Client: The target is a bacterial Zn-ribbon domain-containing OB-fold protein: MEYPLPFERYNSALKKNILLGLKCRQCQKITCPPQMTCQECSSFDLEITELGGTGTIQTYTTIYIAAENRENEVPYVIVLVELEEGPWIMGELSAINPEEASLDMIGKRVRMGNRVFPGDRYSNGSAARPVFYRLD

The starting design is a 70-residue minibinder: RLTVDEARVRARAAALRYRRERGMGGSREFLLPLDFRDDDDGNASAQFIVLFRAKSDLTKFVAIIIRVRQ

The predicted pose of the binder on its target:
Amino acid sequence: MEYPLPFERYNSALKKNILLGLKCRQCQKITCPPQMTCQECSSFDLEITELGGTGTIQTYTTIYIAAENRENEVPYVIVLVELEEGPWIMGELSAINPEEASLDMIGKRVRMGNRVFPGDRYSNGSAARPVFYRLD
Amino acid sequence: RLTVDEARVRARAAALRYRRERGMGGSREFLLPLDFRDDDDGNASAQFIVLFRAKSDLTKFVAIIIRVRQ
């Protein structure tokens, strides 16, 4: 059975601010980020579904050690978000002074946008990843 | 050749190895790709942030960066 959501398809949607996940036909649970099997029941019987991109902050961390070629971007805040549809995904938290990140953010609501960054040979251009914005 | 999907699989395997070696069997791992690129020698590489969150204490977590190369 061919896997329905390779990175190129997932990334292309993210560039358009569309978050794709995989709905399991066996247990109806949703997996995101995509993987070959349902994160709940391990079934391969998955179909693509579009997610709303809203959820709540479950935890955060501030990144002080730069990835290669991102030395000018530290520090920045990463959040782990429980989407309304159930899956937990990680993304960058924008519109915050990283020094002000605190435990008070846990439980706050966020909405996903996207951040497009320079491309590589696998994307044939730019790539994207989730970026979250707080909703009061 | 290293694809983004293969890089993700290898990054997760490395994350699970890290979890085992540090005795973090009571945690869940989460990965975020940071970039996918050629290096100066034309080899493919990818970088991921990995967050480990303890299931028994939701306030405990570790974050690392994993680099995968061809």

How does it sit?

Consultant: The structures and changes in binding described here are all computed, not measured. The binder lays its strands across the target. Its F30, L32, I49 and L51 cover a hydrophobic patch formed by target Y76, I78, L80, W88 and M90. Its first strand also reaches target R121 and R129, while its helix meets target F7.

Client: What does the first step, I49T+L51Q, do?

Consultant: Predicted affinity falls sharply. On the binder's second strand, I49 contacts target Y76, I78 and M90, and L51 also touches M90. The variant cannot be placed reliably, but polar side chains probably suit this greasy surface poorly.

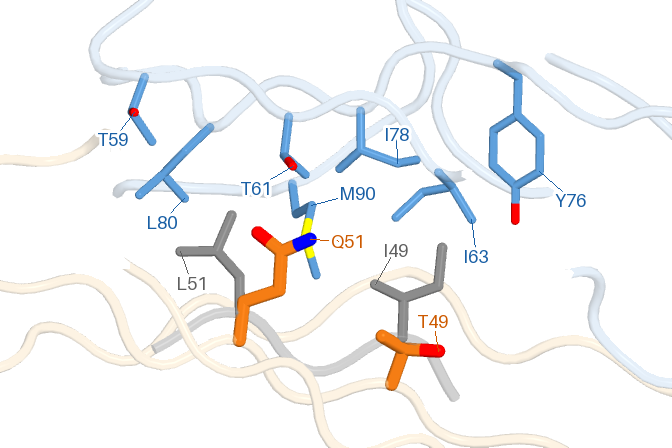
I49T+L51Q laid onto the earlier pose near target Y76, I78 and M90, with old side chains gray, new ones orange and target residues blue. Here and below, any dashes link polar atoms that lie close in one sampled model; only those that persist from model to model count as bonds in the text.

Client: And P33F, on the first strand?

Consultant: It is much less likely to bind, by the model. Binder P33 only grazes target R129, and the phenylalanine's position is uncertain, so contacts don't explain the drop. A large hydrophobic side chain may be unwelcome here.

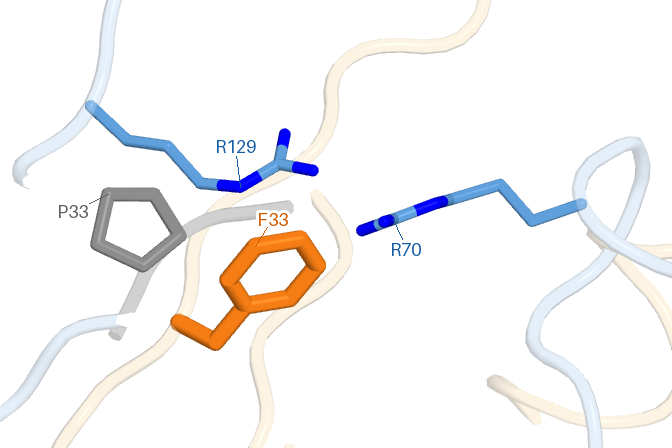
P33F overlaid on the earlier pose beside target R70 and R129.

Client: What about I49F alone?

Consultant: The modelled interaction gets weaker. No dependable structure emerges, but an aromatic ring may be too bulky for the space isoleucine fills among target Y76, I78 and M90.

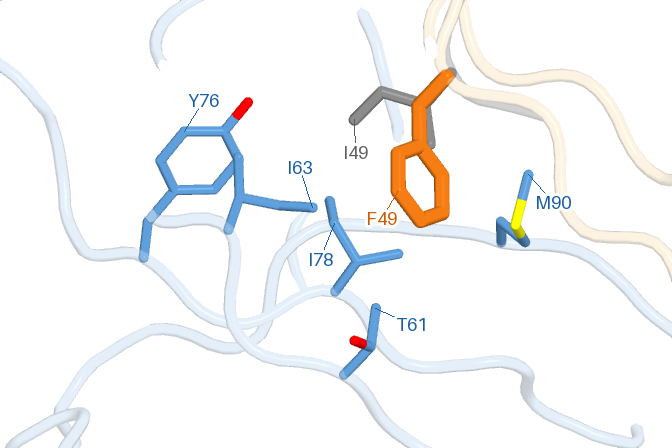
I49F with target I63, Y76, I78 and M90.

Client: How does L34F+D35Q fare?

Consultant: It is predicted to bind far worse. Binder L34 makes a backbone hydrogen bond to target R129, while its neighbour D35 hardly reaches the target. The new contacts are unknown, and the blame cannot be divided.

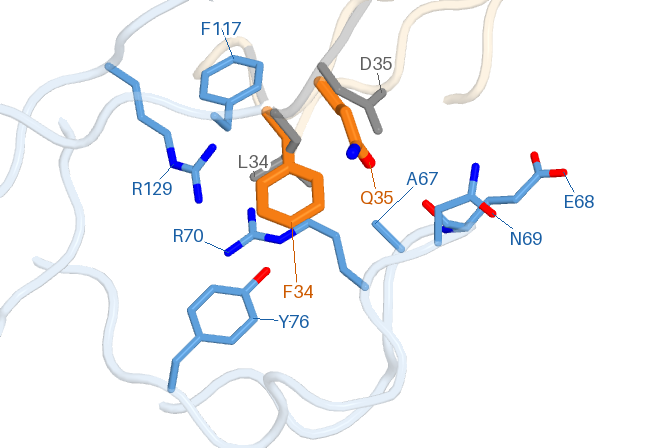
L34F+D35Q on the earlier pose, near target E68, R70 and R129.

Client: And L32F+F36I?

Consultant: Predicted affinity falls. Binder L32 rests against target M90, G91 and R129, and binder F36 against target F7. Both stay hydrophobic, so shape may be the problem, though there is no trustworthy pose to check.

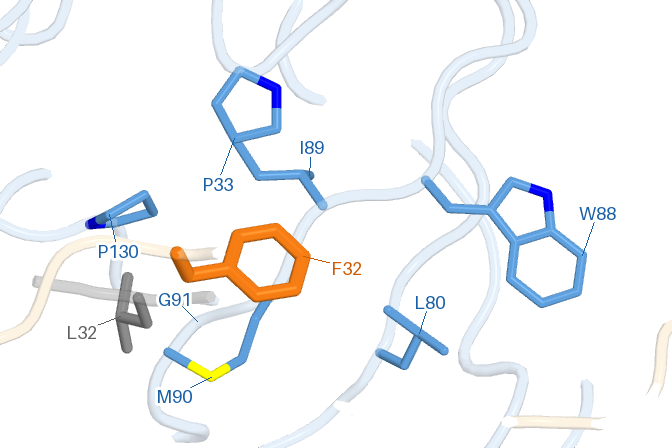
L32F among target W88, M90 and G91.

Client: What happens with L34F+D38H?

Consultant: This pair is predicted to bind worse. Histidine removes the negative charge that paired binder D38 with target R121, and phenylalanine adds bulk beside target R129. With the variant's placement unresolved, either could be responsible.

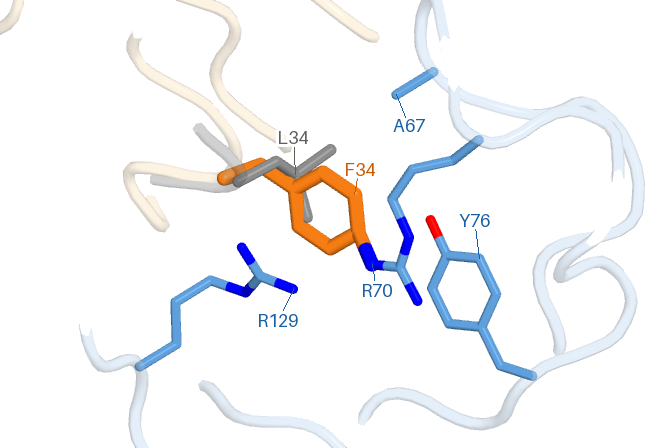
L34F with target A67, R70, Y76 and R129.

Client: And R1A+L51I?

Consultant: The modelled interaction gets much weaker. Binder R1 sits near the like-charged target R121, so removing it looks harmless. Isoleucine's branching at 51 might fit target M90 poorly, but that change isn't isolated and the new arrangement is unclear.

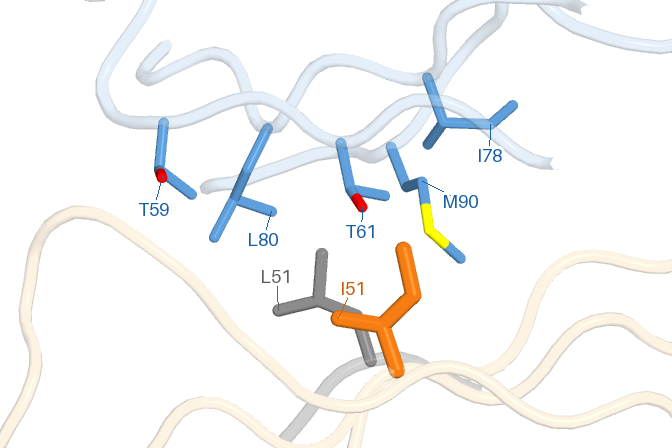
L51I near target I78, L80 and M90.

Client: Where does L32F+L34V lead?

Consultant: Predicted affinity goes down. These first-strand leucines supply packing against target M90 and a backbone hydrogen bond to target R129, respectively. How their replacements sit is uncertain. Both variants carrying F32 lose ground, hinting that the ring is too large, but it never appears alone.

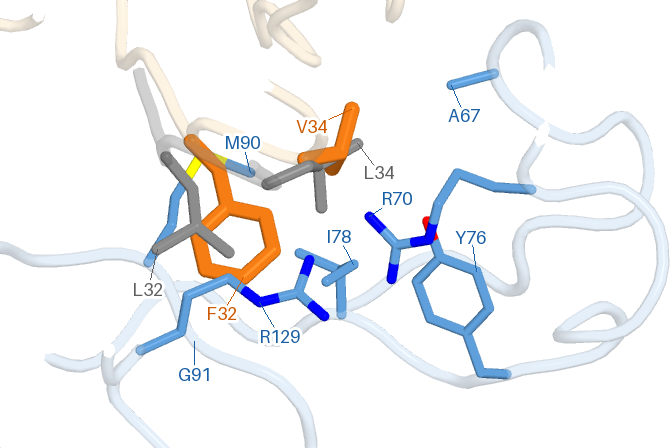
L32F+L34V with target R70, M90 and R129.

Client: What of T3F+F30N?

Consultant: By the model, it is less likely to bind. Binder T3 has no lasting contact, whereas F30 lies against target L80 and W88. The variant has no reliable pose, but losing that aromatic cover is a plausible cause.

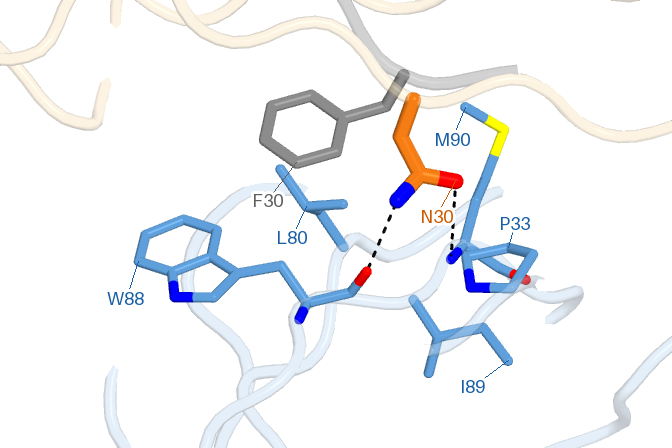
F30N beside target L80, W88 and M90.

Client: What does D38V do?

Consultant: Predicted affinity rises sharply, and this replaces the start as the running best. Binder D38 formed a salt bridge with target R121; V38 instead makes a backbone-to-backbone hydrogen bond with target Y122. Valine favors an extended strand, which may help that pairing. Binder R37 also gains a salt bridge to target D120, and binder D5 settles against target Y3 and F7, although binder L51 leaves target M90.

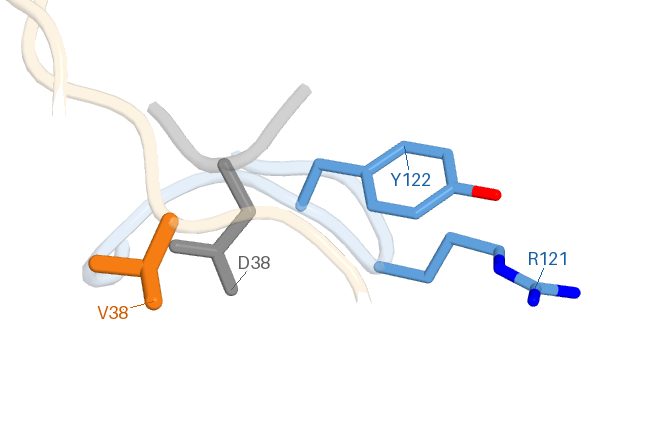
D38V with target R121 and Y122.

Client: With V38 in place, how about P33L+R37N?

Consultant: That is predicted to bind much worse. In the running best, P33 touches target F7, while R37 pairs with target D120 and leans on Y122. The new contacts are uncertain, but neutral asparagine cannot keep a salt bridge, and a larger hydrophobic residue at 33 may again matter.

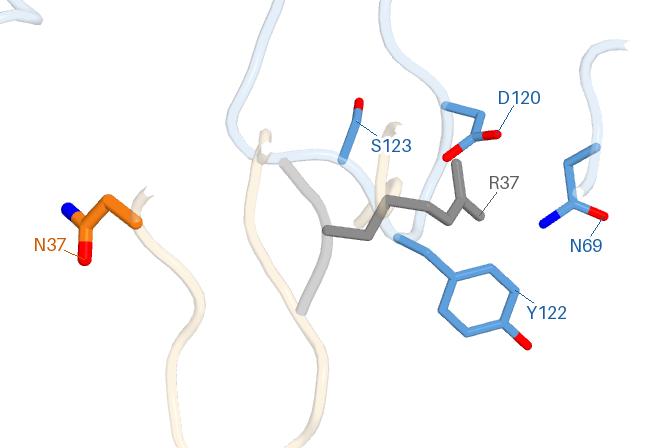
R37N superimposed on the earlier pose near target D120 and Y122.

Client: And L32M+D39V?

Consultant: Predicted affinity drops steeply. Binder L32 contacts target M90 and R129, while binder D39 only brushes target Y122. Flexible methionine may fill leucine's place less snugly, though no firm pose supports that and the changes aren't separated.

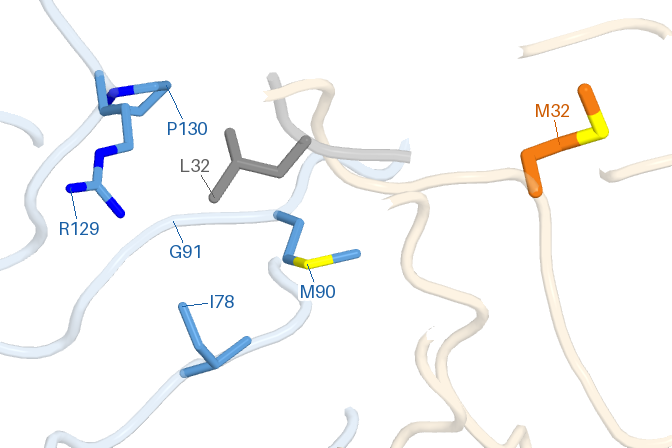
L32M on the earlier pose, beside target M90 and R129.

Client: What comes of I49L+F61P?

Consultant: The modelled interaction gets stronger, so both changes carry forward. Binder L49 keeps target I78 and M90 and trades Y76 for I63. In a binder loop, P61 retains phenylalanine's contacts with target T59 and T61 and adds Y60. Binder L51 now meets target I78 and M90, although binder R53 loses a hydrogen bond to target T59. Closer hydrophobic fit may explain the gain, but neither change earns sole credit.

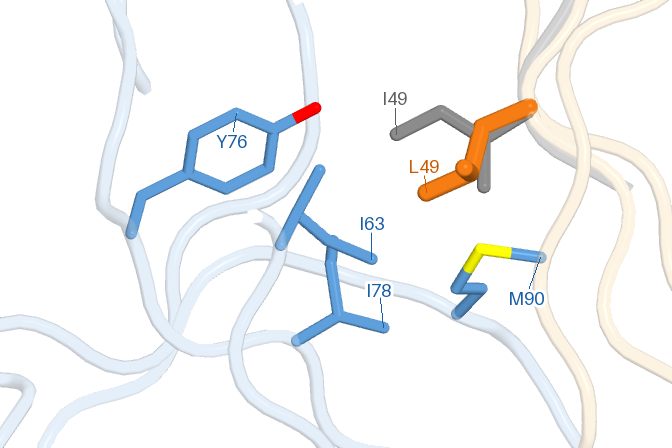
I49L among target I63, Y76, I78 and M90.

Client: How about L34E+D35Y?

Consultant: It is far less likely to bind, by the model. Binder L34 lay against target A67 and R129, with backbone hydrogen bonds to R70 and R129; glutamate substitutes salt bridges to those arginines. Binder Y35 gives up aspartate's bridge to target R70 and bonds to target E68, which binder Q47 loses. The new charge pairs apparently cannot repay these losses.

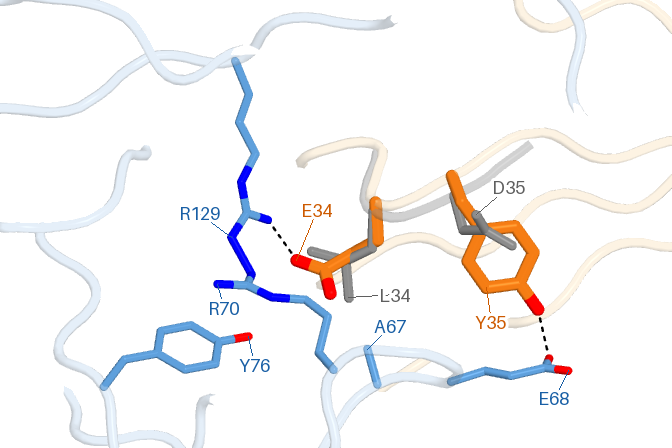
L34E+D35Y with target E68, R70 and R129.

Client: And F36Y+R53V?

Consultant: This is predicted to bind better and becomes the running best. Binder Y36 touches target N124, as F36 did by this stage. On the second strand, V53 keeps target L80 and exchanges W88 for T59. In the adjoining binder loop, L58 gains a backbone hydrogen bond to target T59, and the binder's own T59 reaches target L103, while binder L51 and P61 lose some packing. The shorter valine may let that loop settle, though tyrosine could contribute.

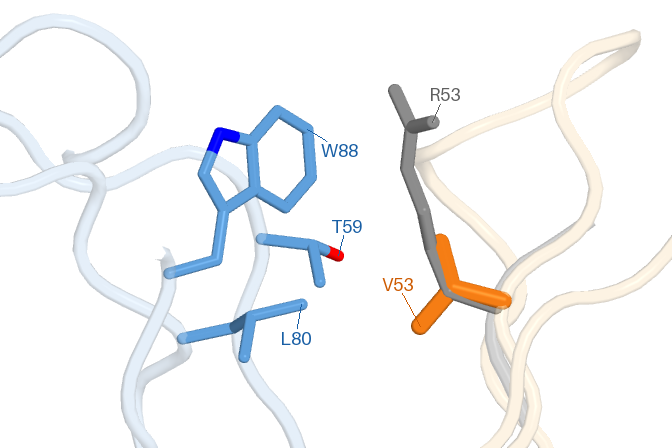
R53V near target T59, L80 and W88.

Client: What does D35Q+Q47N give?

Consultant: Predicted affinity is about level, so neither change is kept. The shorter binder N47 loses hold of target A67 and E68, and binder Q35 takes over those contacts, giving up the bridge to target R70. Binder R37 gains a bridge to target E68, while binder L34 loses its bond to target R129. Gains and losses may cancel.

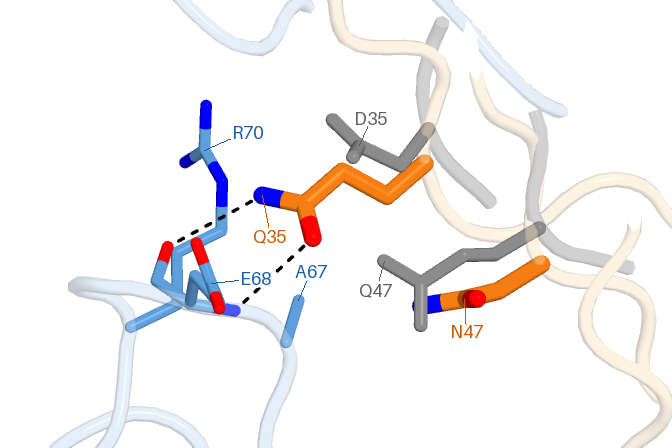
D35Q+Q47N beside target A67, E68 and R70.

Client: And P33H+Q47E?

Consultant: The modelled interaction is essentially unchanged, and the running best stays. Binder H33 touches target F7 as proline did, so proline is not indispensable here. Binder E47 keeps glutamine's contact with target A67 and its hydrogen bond to the E68 backbone.

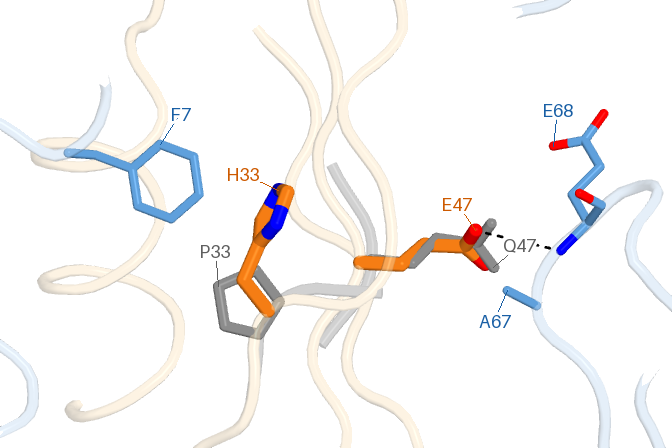
P33H+Q47E with target F7, A67 and E68.

Client: Which design is best overall?

Consultant: The one carrying F36Y+D38V+I49L+R53V+F61P, predicted to bind far better than the start: RLTVDEARVRARAAALRYRRERGMGGSREFLLPLDYRVDDDGNASAQFLVLFVAKSDLTKPVAIIIRVRQ

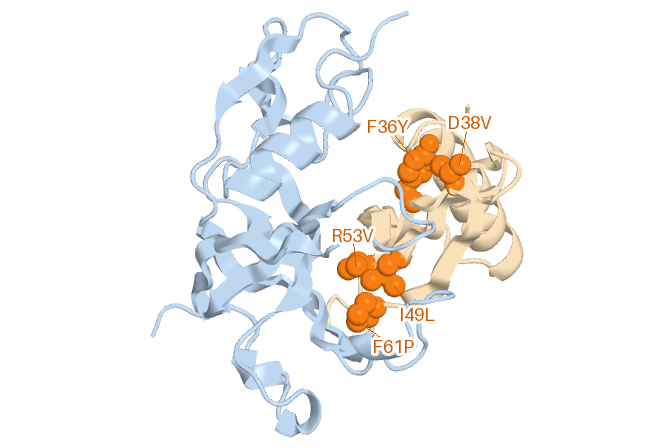
The final complex, with the target pale blue, the binder pale orange and side chains that differ from the start as orange spheres.

Client: What does this target want from a binder?

Consultant: The predictions favor hydrophobic cover for target I63, I78, L80, W88 and M90, supplied by binder F30, leucines at 32, 49 and 51, and a compact V53. They also favor backbone hydrogen bonds from binder L34 and V38, with valine at 38 the only gain traced to a single change. Around these, an acid at binder 35 pairs with target R70, a base at 37 with target D120, and glutamine or glutamate at 47 bonds to the target's E68 backbone.

They disfavor phenylalanine at binder 33 or 49. On the less certain evidence of paired changes, they also argue against polar residues at 30, 49 and 51, replacing the leucines at 32, 34 and 51, and removing the charge at 37.